Q: The target is a phage tail collar domain-containing protein.

Target sequence: MEAYLGYVMFTAGSFAPRGWSLCQGQLLSLAQNAALYSLLGTTYGGNGQQTFGLPHLGGRVPVGTGQAPGVSHNYQAGEAAGTEQTTILTSQMPAHVHAFPAQPGMAVATDNTADDTSDTATAGARLGKFVDQAGSGGAIYVPAGSSSTTVNLAGTPAGNTGIAGGNMPLPIMQPYLAMNAVICIEGYYPSRPD

Starting binder: SEDDEEYQKQLAELIKKMLKLLKVMGENFDYDRFVDIMNELIKFERMNEEGYTREEIEKLYKKLKKKFDDLYEKALEAKQ

Computed backbone of the complex, before any changes:
């Protein structure tokens, strides 16, 4: 059974039937395929003098030409685009945070004796209770909101969280089943509606 | 062979006429006649390999040449 030139179909068979060719971007001779050339032109490749190209549907989904309502692009015949993978940019990541473990407040010694204390702030020293040689305590805390000049004791060194992510491309192909696309190269010339 | 060379020469001439005709296609172009001519051209493209005689090939060549020329002339008149 003959079909119309330029018709494309998908077949489950392993080869193009007689009069058909696989849609794999082949260049055909214009001299041997003049009628088909009058339909395709150089839409899919070739120089238009001696050769012209067939569509290449290997790993590609066909899309209708034009622009339906709600579609952002006007698709032209022969246009090929898209990628099988994408790389996520930092601007595309969901907003998120990484929690730090709660840190205990500044430790204050509560059972030191006068022999344990020093009048000199040294690296790594911690606060303790004020105790004289007679064992009497005193007031050493300045309440919140009181006016005072401060210095900082040793702080926590700067650091980083552990490394997350591997920067691998994300596959974006939907589930698919590959079949052979074939184009009619021997058949009838299609009629136009009036 | 000489027959093969003549066939190829004739095919090249018909292709030139087709390309010339494509350039003048327009609003009032007789597309139905063009389709008929193209179906005969498709037959001509197969005749040498399908074992048609030189005489049969020559007959269709002359018919196609005339049909292409007539449609081209008609297309030029429609543009006036």
């Amino acid at each position: 059974m003959e079909a119309y030139l330029g018709y494309v179909m998908f077949t489950a068979g392993s080869f193009a039937p007689r009069g058909w060719s696989l849609c794999q971007g082949q260049l055909l001779s214009l001299a041997q395929n003049a009628a088909l050339y009058s339909l395709l032109g150089t839409t899919y490749g070739g120089n238009g003098q001696q050769t012209f190209g067939l569509p290449h549907l290997g790993g590609r989904v066909p899309v209708g030409t034009g622009q339906a309502p709600g579609v952002s692009h006007n698709y032209q015949a022969g246009e090929a685009a898209g990628t099988e993978q994408t790389t996520i940019l930092t601007s595309q990541m969901p907003a998120h945070v990484h929690a730090f473990p709660a840190q205990p407040g500044m430790a204050v010694a509560t059972d030191n004796t006068a022999d344990d204390t020093s009048d000199t702030a040294t690296a790594g020293a911690r606060l303790g209770k004020f105790v004289d040689q007679a064992g009497s305590g005193g007031a050493i805390y300045v309440p919140a909101g009181s006016s005072s000049t401060t210095v900082n004791l040793a702080g926590t060194p700067a650091g980083n969280t552990g490394i997350a992510g591997g920067n691998m491309p994300l596959p974006i192909m939907q589930p698919y089943l590959a079949m052979n696309a074939v184009i009619c190269i021997e058949g009838y010339y299609p009629s136009r509606p009036d | 062979s000489e027959d093969d060379e003549e066939y190829q020469k004739q095919l090249a001439e018909l292709i030139k006429k087709m390309l010339k005709l494509l350039k003048v296609m327009g609003e009032n172009f007789d597309y139905d006649r063009f389709v008929d001519i193209m179906n005969e051209l498709i037959k001509f493209e197969r005749m040498n390999e399908e074992g048609y005689t030189r005489e049969e090939i020559e007959k269709l060549y002359k018919k196609l040449k005339k049909k292409f020329d007539d449609l081209y002339e008609k297309a030029l008149e429609a543009k006036q």

All structures and binding outcomes here are computed predictions, not experimental measurements.

The first trial is I42R, in the binder's second helix. Is it true that this would impair recognition of the target?

A: True, predicted recognition is impaired. I42 rests against target L5 and A35. Arginine keeps L5, leaves A35, and reaches target G187, Y188 and E2, the last through a salt bridge. Placing a charge in these largely nonpolar surroundings may cost more than the new contacts repay.

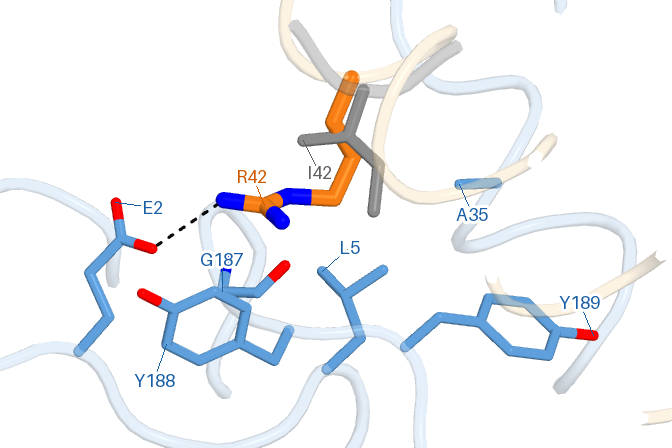
I42R, with the old side chain gray, the new one orange, and target residues including E2, L5 and A35 blue. In every panel, a dashed line is a polar contact in that particular model; only those that persist from model to model count as bonds in the text.

Q: Will the target be bound less tightly after E45Y, on the same helix?

A: No, about equally tightly in the prediction, so the parent sequence, the best so far, stays. E45 hydrogen-bonds to the backbone of target A34. Tyrosine bonds to the backbone of target A31 instead and touches Q32, apparently an even trade.

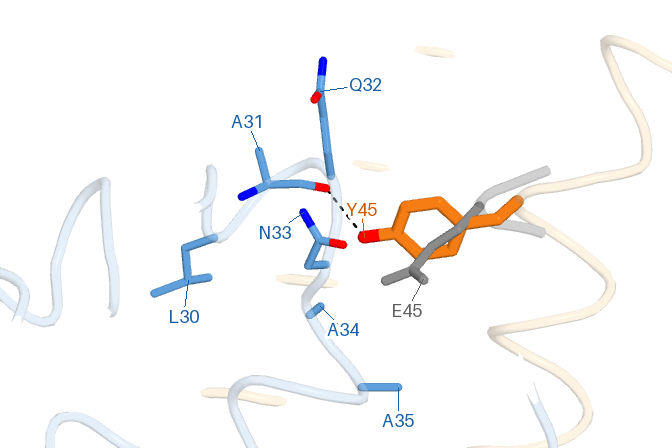
E45Y beside target A31, Q32 and A34.

Q: Suppose M38Q, L41F and R46S enter the second helix. What happens to binding?

A: It is predicted to weaken greatly. In the parent sequence, M38 meets target A35 and Y189, L41 grazes target A34, and R46 lies against target E186. The variant cannot be placed reliably. Making position 38 polar may hurt, but no mutation is isolated.

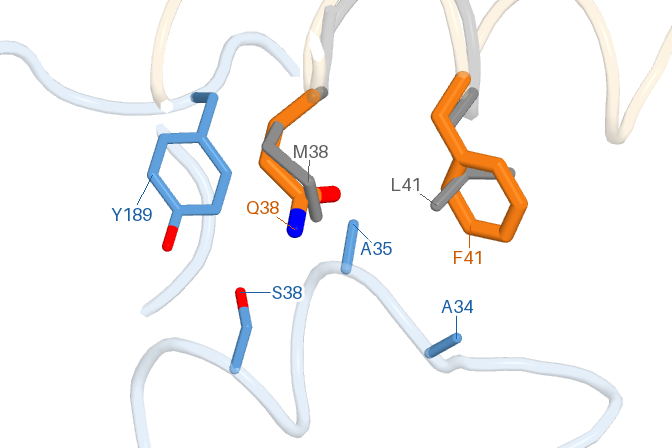
M38Q and L41F near target A34, A35 and Y189.

Q: Y31D, V35A and E45T would impair recognition. True?

A: True, modelled recognition suffers. Position 31 still touches target R192, but the smaller A35 of the binder meets target S191 instead of Y189, and threonine drops the bond to target A34. Either loss could contribute.

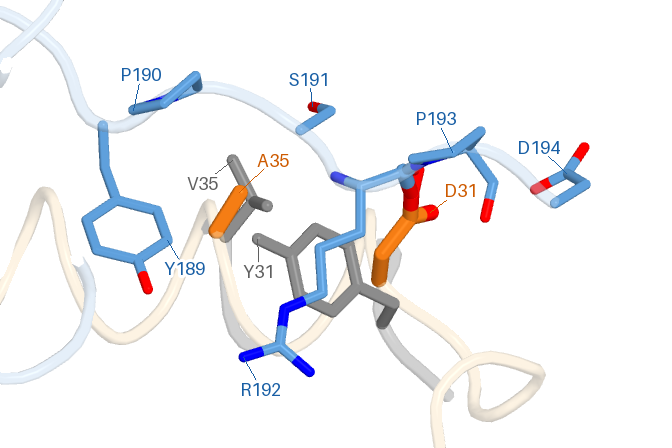
V35A and Y31D near target Y189, S191 and R192.

Q: Will the target be held less tightly after L22T, I42W and E45Y?

A: Yes, far less tightly by prediction. The original residues contact target S38, L5, A35 and A34, while the variant has no dependable placement. Since E45Y alone is tolerated, suspicion falls on the bulky tryptophan, the first-helix threonine or the combination.

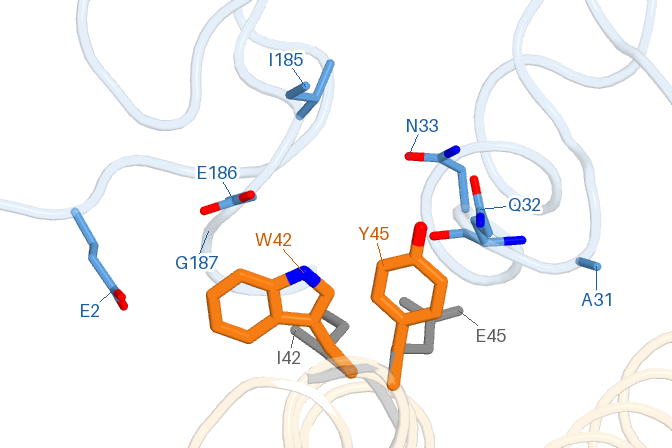
I42W and E45Y overlaid on the parent's pose, near target E2, Q32 and E186.

Q: What would L22Y, F34S and M38L do to binding?

A: It is expected to fall sharply. L22 lies against target S38, and F34 and M38 both press on target Y189. Thinning the nonpolar cover of that ring may be costly, though the new arrangement is too uncertain to tell.

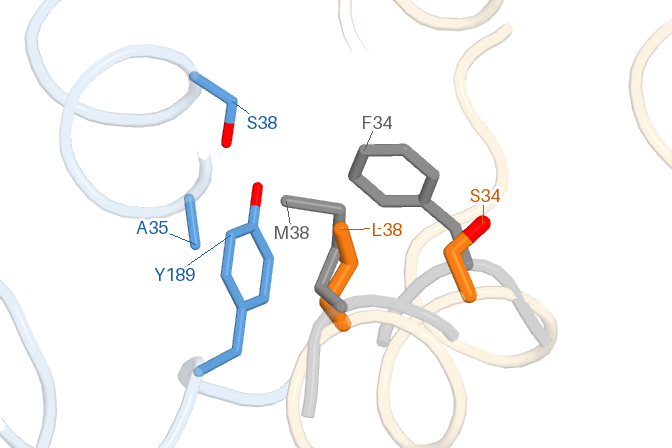
M38L and F34S near target A35, S38 and Y189.

Q: E45W would impair recognition. Is that so?

A: Yes, severely, according to the prediction. Glutamate's bond to the target A34 backbone gives way to a complex with no trustworthy geometry. Tyrosine is tolerated here, so perhaps tryptophan's wider double ring fails to fit.

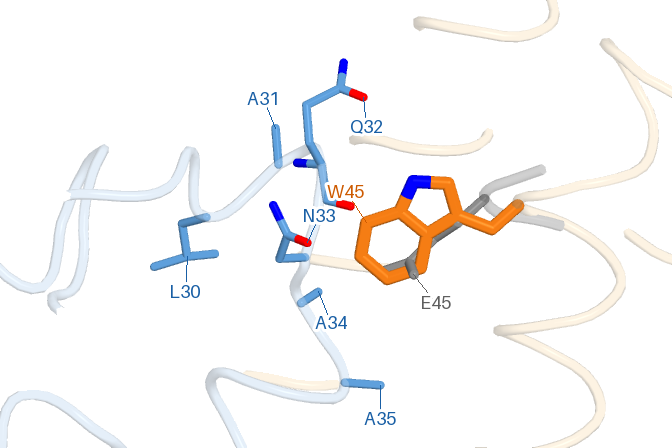
E45W beside target residues L30 through A35.

Q: Will binding be looser after M18Y, E45N and R46P?

A: Yes, predicted binding is much looser. M18, on the first helix, and E45 both engage target A34, and R46 meets target E186. No clear binding position emerges afterward. Proline may distort the second helix, but its effect cannot be separated from the others.

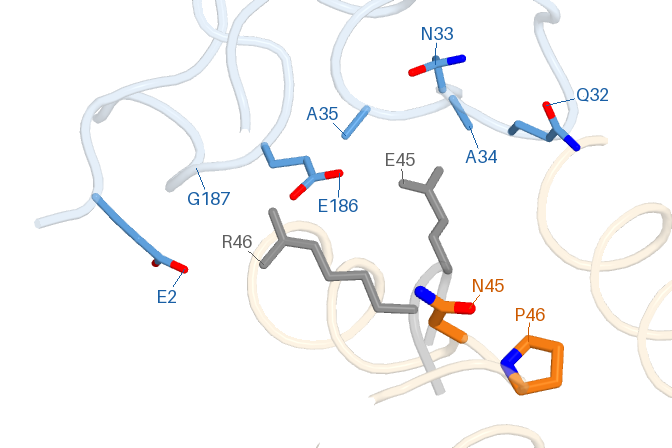
E45N and R46P overlaid on the parent's pose, near target N33, A34 and E186.

Q: Suppose I15V and L19R enter the first helix, and Y31W the second. What happens?

A: Predicted binding improves, and this becomes the parent sequence. Position 15 shifts from target A31 and A34 to L30 and A31. Position 19 trades contact with target Y37 for a hydrogen bond to the G48 backbone, while W31 stays against target R192. Binder Q8 and E45 also gain contacts with target Q32, and binder L11 with target A31. The credit belongs to the set.

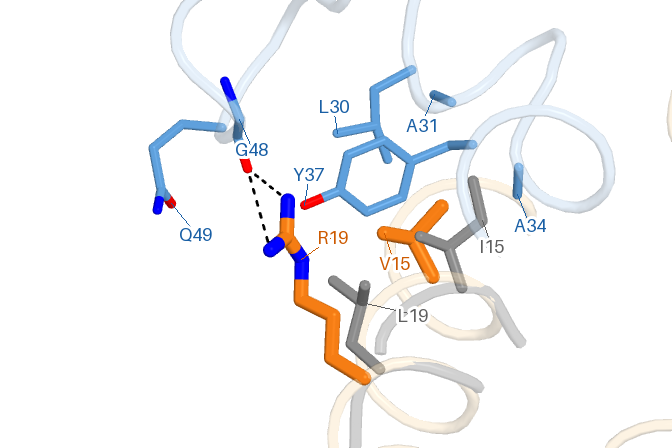
I15V and L19R near target L30, A31, Y37 and G48.

Q: E45P would impair recognition. True?

A: True, computed recognition declines. In this parent sequence, E45 touches target Q32 and N33 and bonds to the backbone of target A34 and A35. Proline keeps only Q32, and binder Q8 and R46 lose their hydrogen bonds to that residue. Its ring cannot replace glutamate's bonding and may also strain the helix.

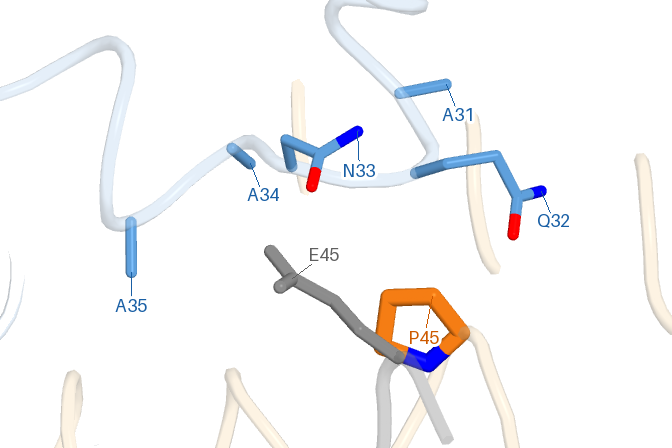
E45P beside target Q32, N33, A34 and A35.

Q: Will the target be bound less tightly after Q8L, in the first helix?

A: No, more tightly in the prediction, and the mutation is kept. Glutamine's hydrogen bond to target Q32 is replaced by leucine lying against target A31 and Q32. Binder A12 takes over target L30 and A31 as L11 and V15 withdraw, and V15 moves to target A34. Nonpolar contact seems to seat this helix better.

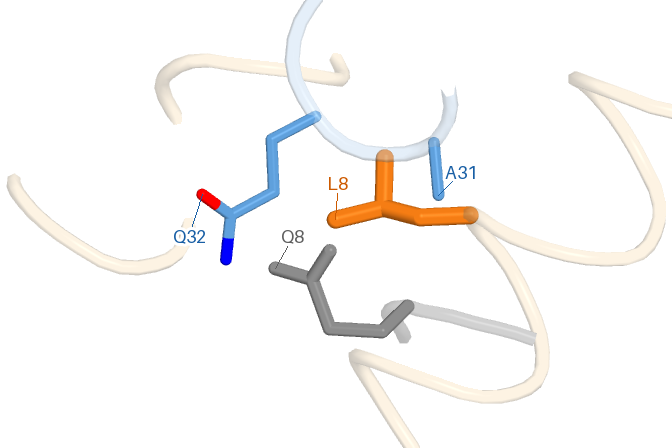
Q8L beside target A31 and Q32, with the old binder overlaid on the new pose.

Q: What happens if K9L, A12Y and R19Y join that helix?

A: Binding is expected to weaken greatly. Y12 loses alanine's contacts with target L30 and A31, and L9 makes no lasting contact. Y19 leaves target S38, although it hydrogen-bonds to target Y37 and G48. Binder L8 and V15 lose contacts too, suggesting that a large ring at 12 may displace the helix.

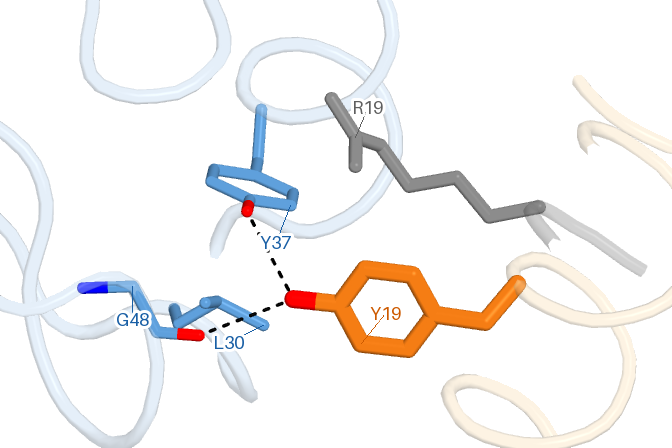
R19Y near target L30, Y37 and G48, with the old binder overlaid on the new pose.

Q: L8F, M38Y and L41Y would impair recognition. True?

A: True, and the predicted loss is large. L8 sits on target A31 and Q32, M38 on target A35 and Y189, and L41 on target A34 and A35. The variant finds no convincing fit, possibly because aromatic rings crowd these close contacts.

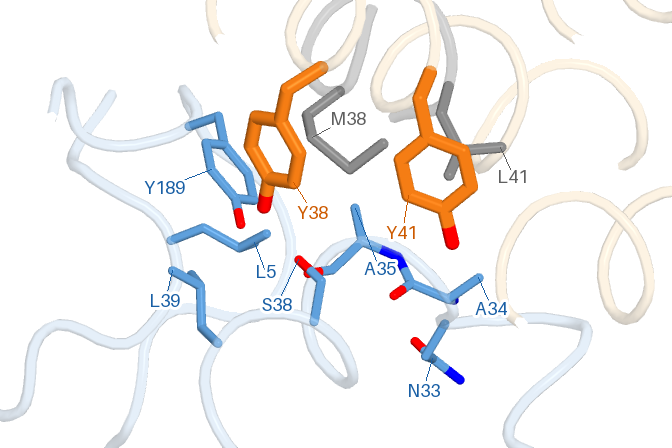
M38Y and L41Y overlaid on the parent's pose, near target A34, A35 and Y189.

Q: Will the hold loosen after K9E, E27K and I42A?

A: No, the modelled hold is about equal, and the parent sequence stays. Position 9 still only brushes target A31, and loop position 27 has no stable target contact. Alanine gives up most of isoleucine's contact with target L5, A35 and Y189, with no evident net cost.

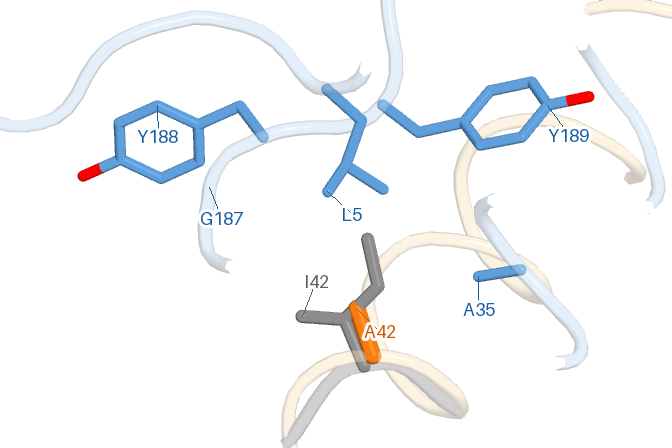
I42A near target L5, A35 and Y189.

Q: Suppose I42A is introduced alone. What then?

A: Little change is predicted, and it is not kept. Alanine again only skims the target, and binder M38 again loses target A35. Isoleucine's contacts thus look dispensable, so arginine's earlier penalty probably comes from its charge or bulk.

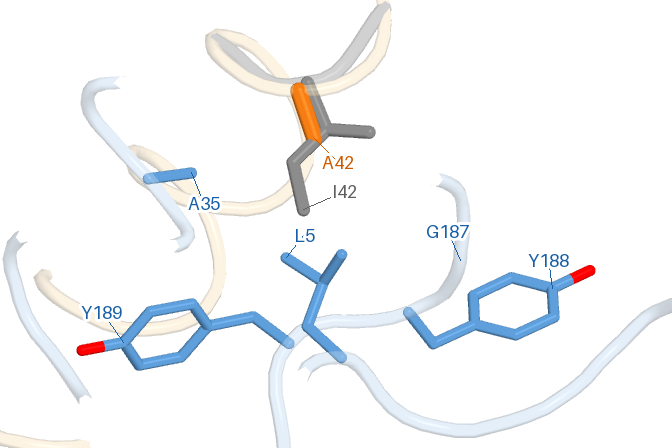
I42A beside target L5, A35, G187 and Y189.

Q: L8M, R19F and L22M, all in the first helix, would impair recognition. True?

A: True, predicted recognition drops steeply. M8 retains target A31 and Q32, and position 22 has no consistent contact before or after. F19 still touches target S38 but loses arginine's bond to its backbone and the contact with target Y37. Binder V15 and K16 also release target S38 and Q49, respectively. R19F is a plausible cause, though unproven.

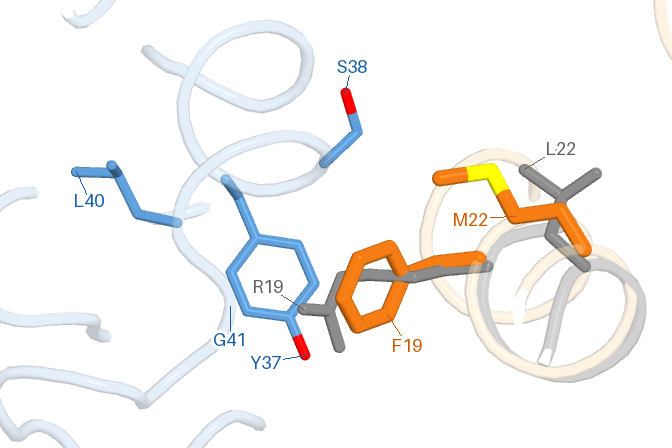
R19F and L22M near target Y37 and S38.

Q: Will the target be bound less tightly after D4F, R33E and F34Y?

A: No, computed binding is tighter, and all three join the parent sequence. Position 4, in the first helix, and 33, in the second, make no regular target contact, while Y34 meets target Y189 as phenylalanine does. Binder E49 no longer sits close to the similarly negative target E186, which may ease repulsion. Otherwise, the contacts leave the gain unexplained.

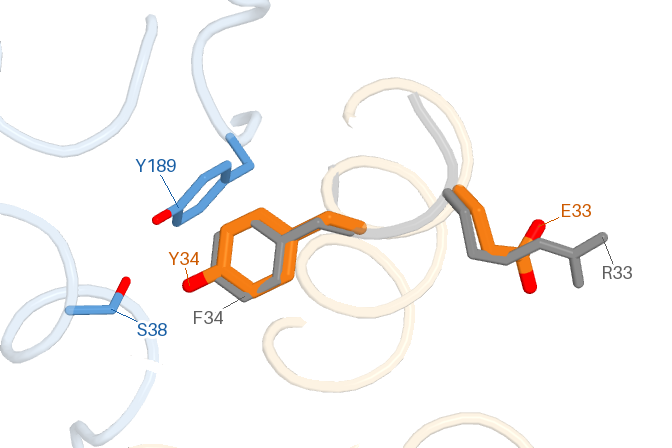
F34Y and R33E, shown with target S38 and Y189.

Q: Suppose A12E, L21V and N48K are introduced. What happens to binding?

A: It is predicted to weaken greatly. E12 keeps target L30 and A31 and adds a bond to the A31 backbone, but brings charge to a nonpolar patch. Position 21 remains off the interface, while loop residue K48 approaches the similarly positive target R18. Binder V15 and K16 lose contacts as well. Either new charge could be responsible.

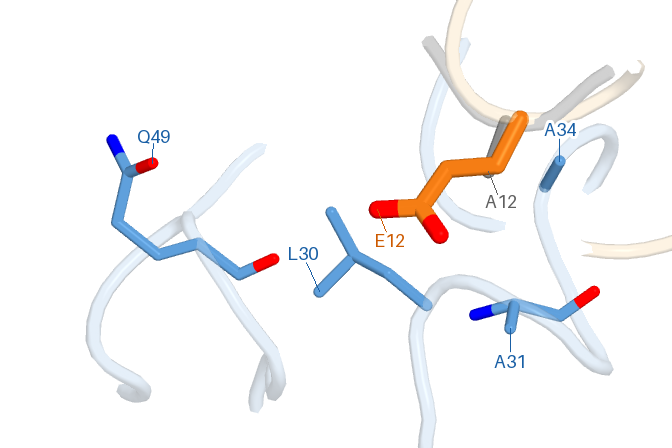
A12E near target L30, A31 and Q49.

Q: Which design is best overall?

A: The one carrying D4F, Q8L, I15V, L19R, Y31W, R33E and F34Y. Its predicted binding is far better than the start's, and its interface is modelled with confidence.

Final sequence: SEDFEEYLKQLAELVKKMRKLLKVMGENFDWDEYVDIMNELIKFERMNEEGYTREEIEKLYKKLKKKFDDLYEKALEAKQ

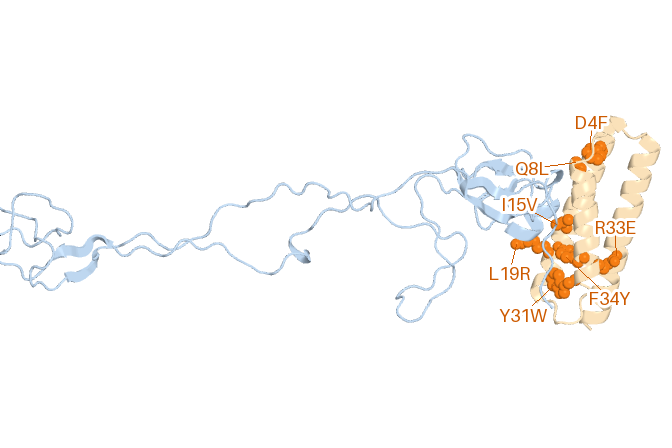
The final complex, with the target pale blue, the binder pale orange, and side chains that differ from the start as orange spheres.

Q: What does this target want from a binder?

A: On the first helix, the predictions favor modest nonpolar side chains facing target L30, A31 and A34: alanine at 12 and valine at 15. Leucine at 8 helps as a single mutation, although its contacts are not evident in the final complex. Long, hydrogen-bonding side chains follow, with K16 reaching the backbone of target Q49 and R19 that of target S38.

On the second helix, they favor aromatic and nonpolar Y34, V35 and M38 around target Y189, with N39 bonding to its backbone. W31 lies against target R192, and L41 covers target A34 and A35. E45 bonds to the backbone of those alanines, and R46 forms a salt bridge with target E186. Position 42 accepts isoleucine or alanine, and tyrosine is tolerated at 45 in the starting binder.

The predictions disfavor arginine at 42 and tryptophan or proline at 45. More tentatively, because these mutations come in groups, they discourage bulk or charge at 12, aromatics at 19 or 41, replacing M38, and a positive charge at 48.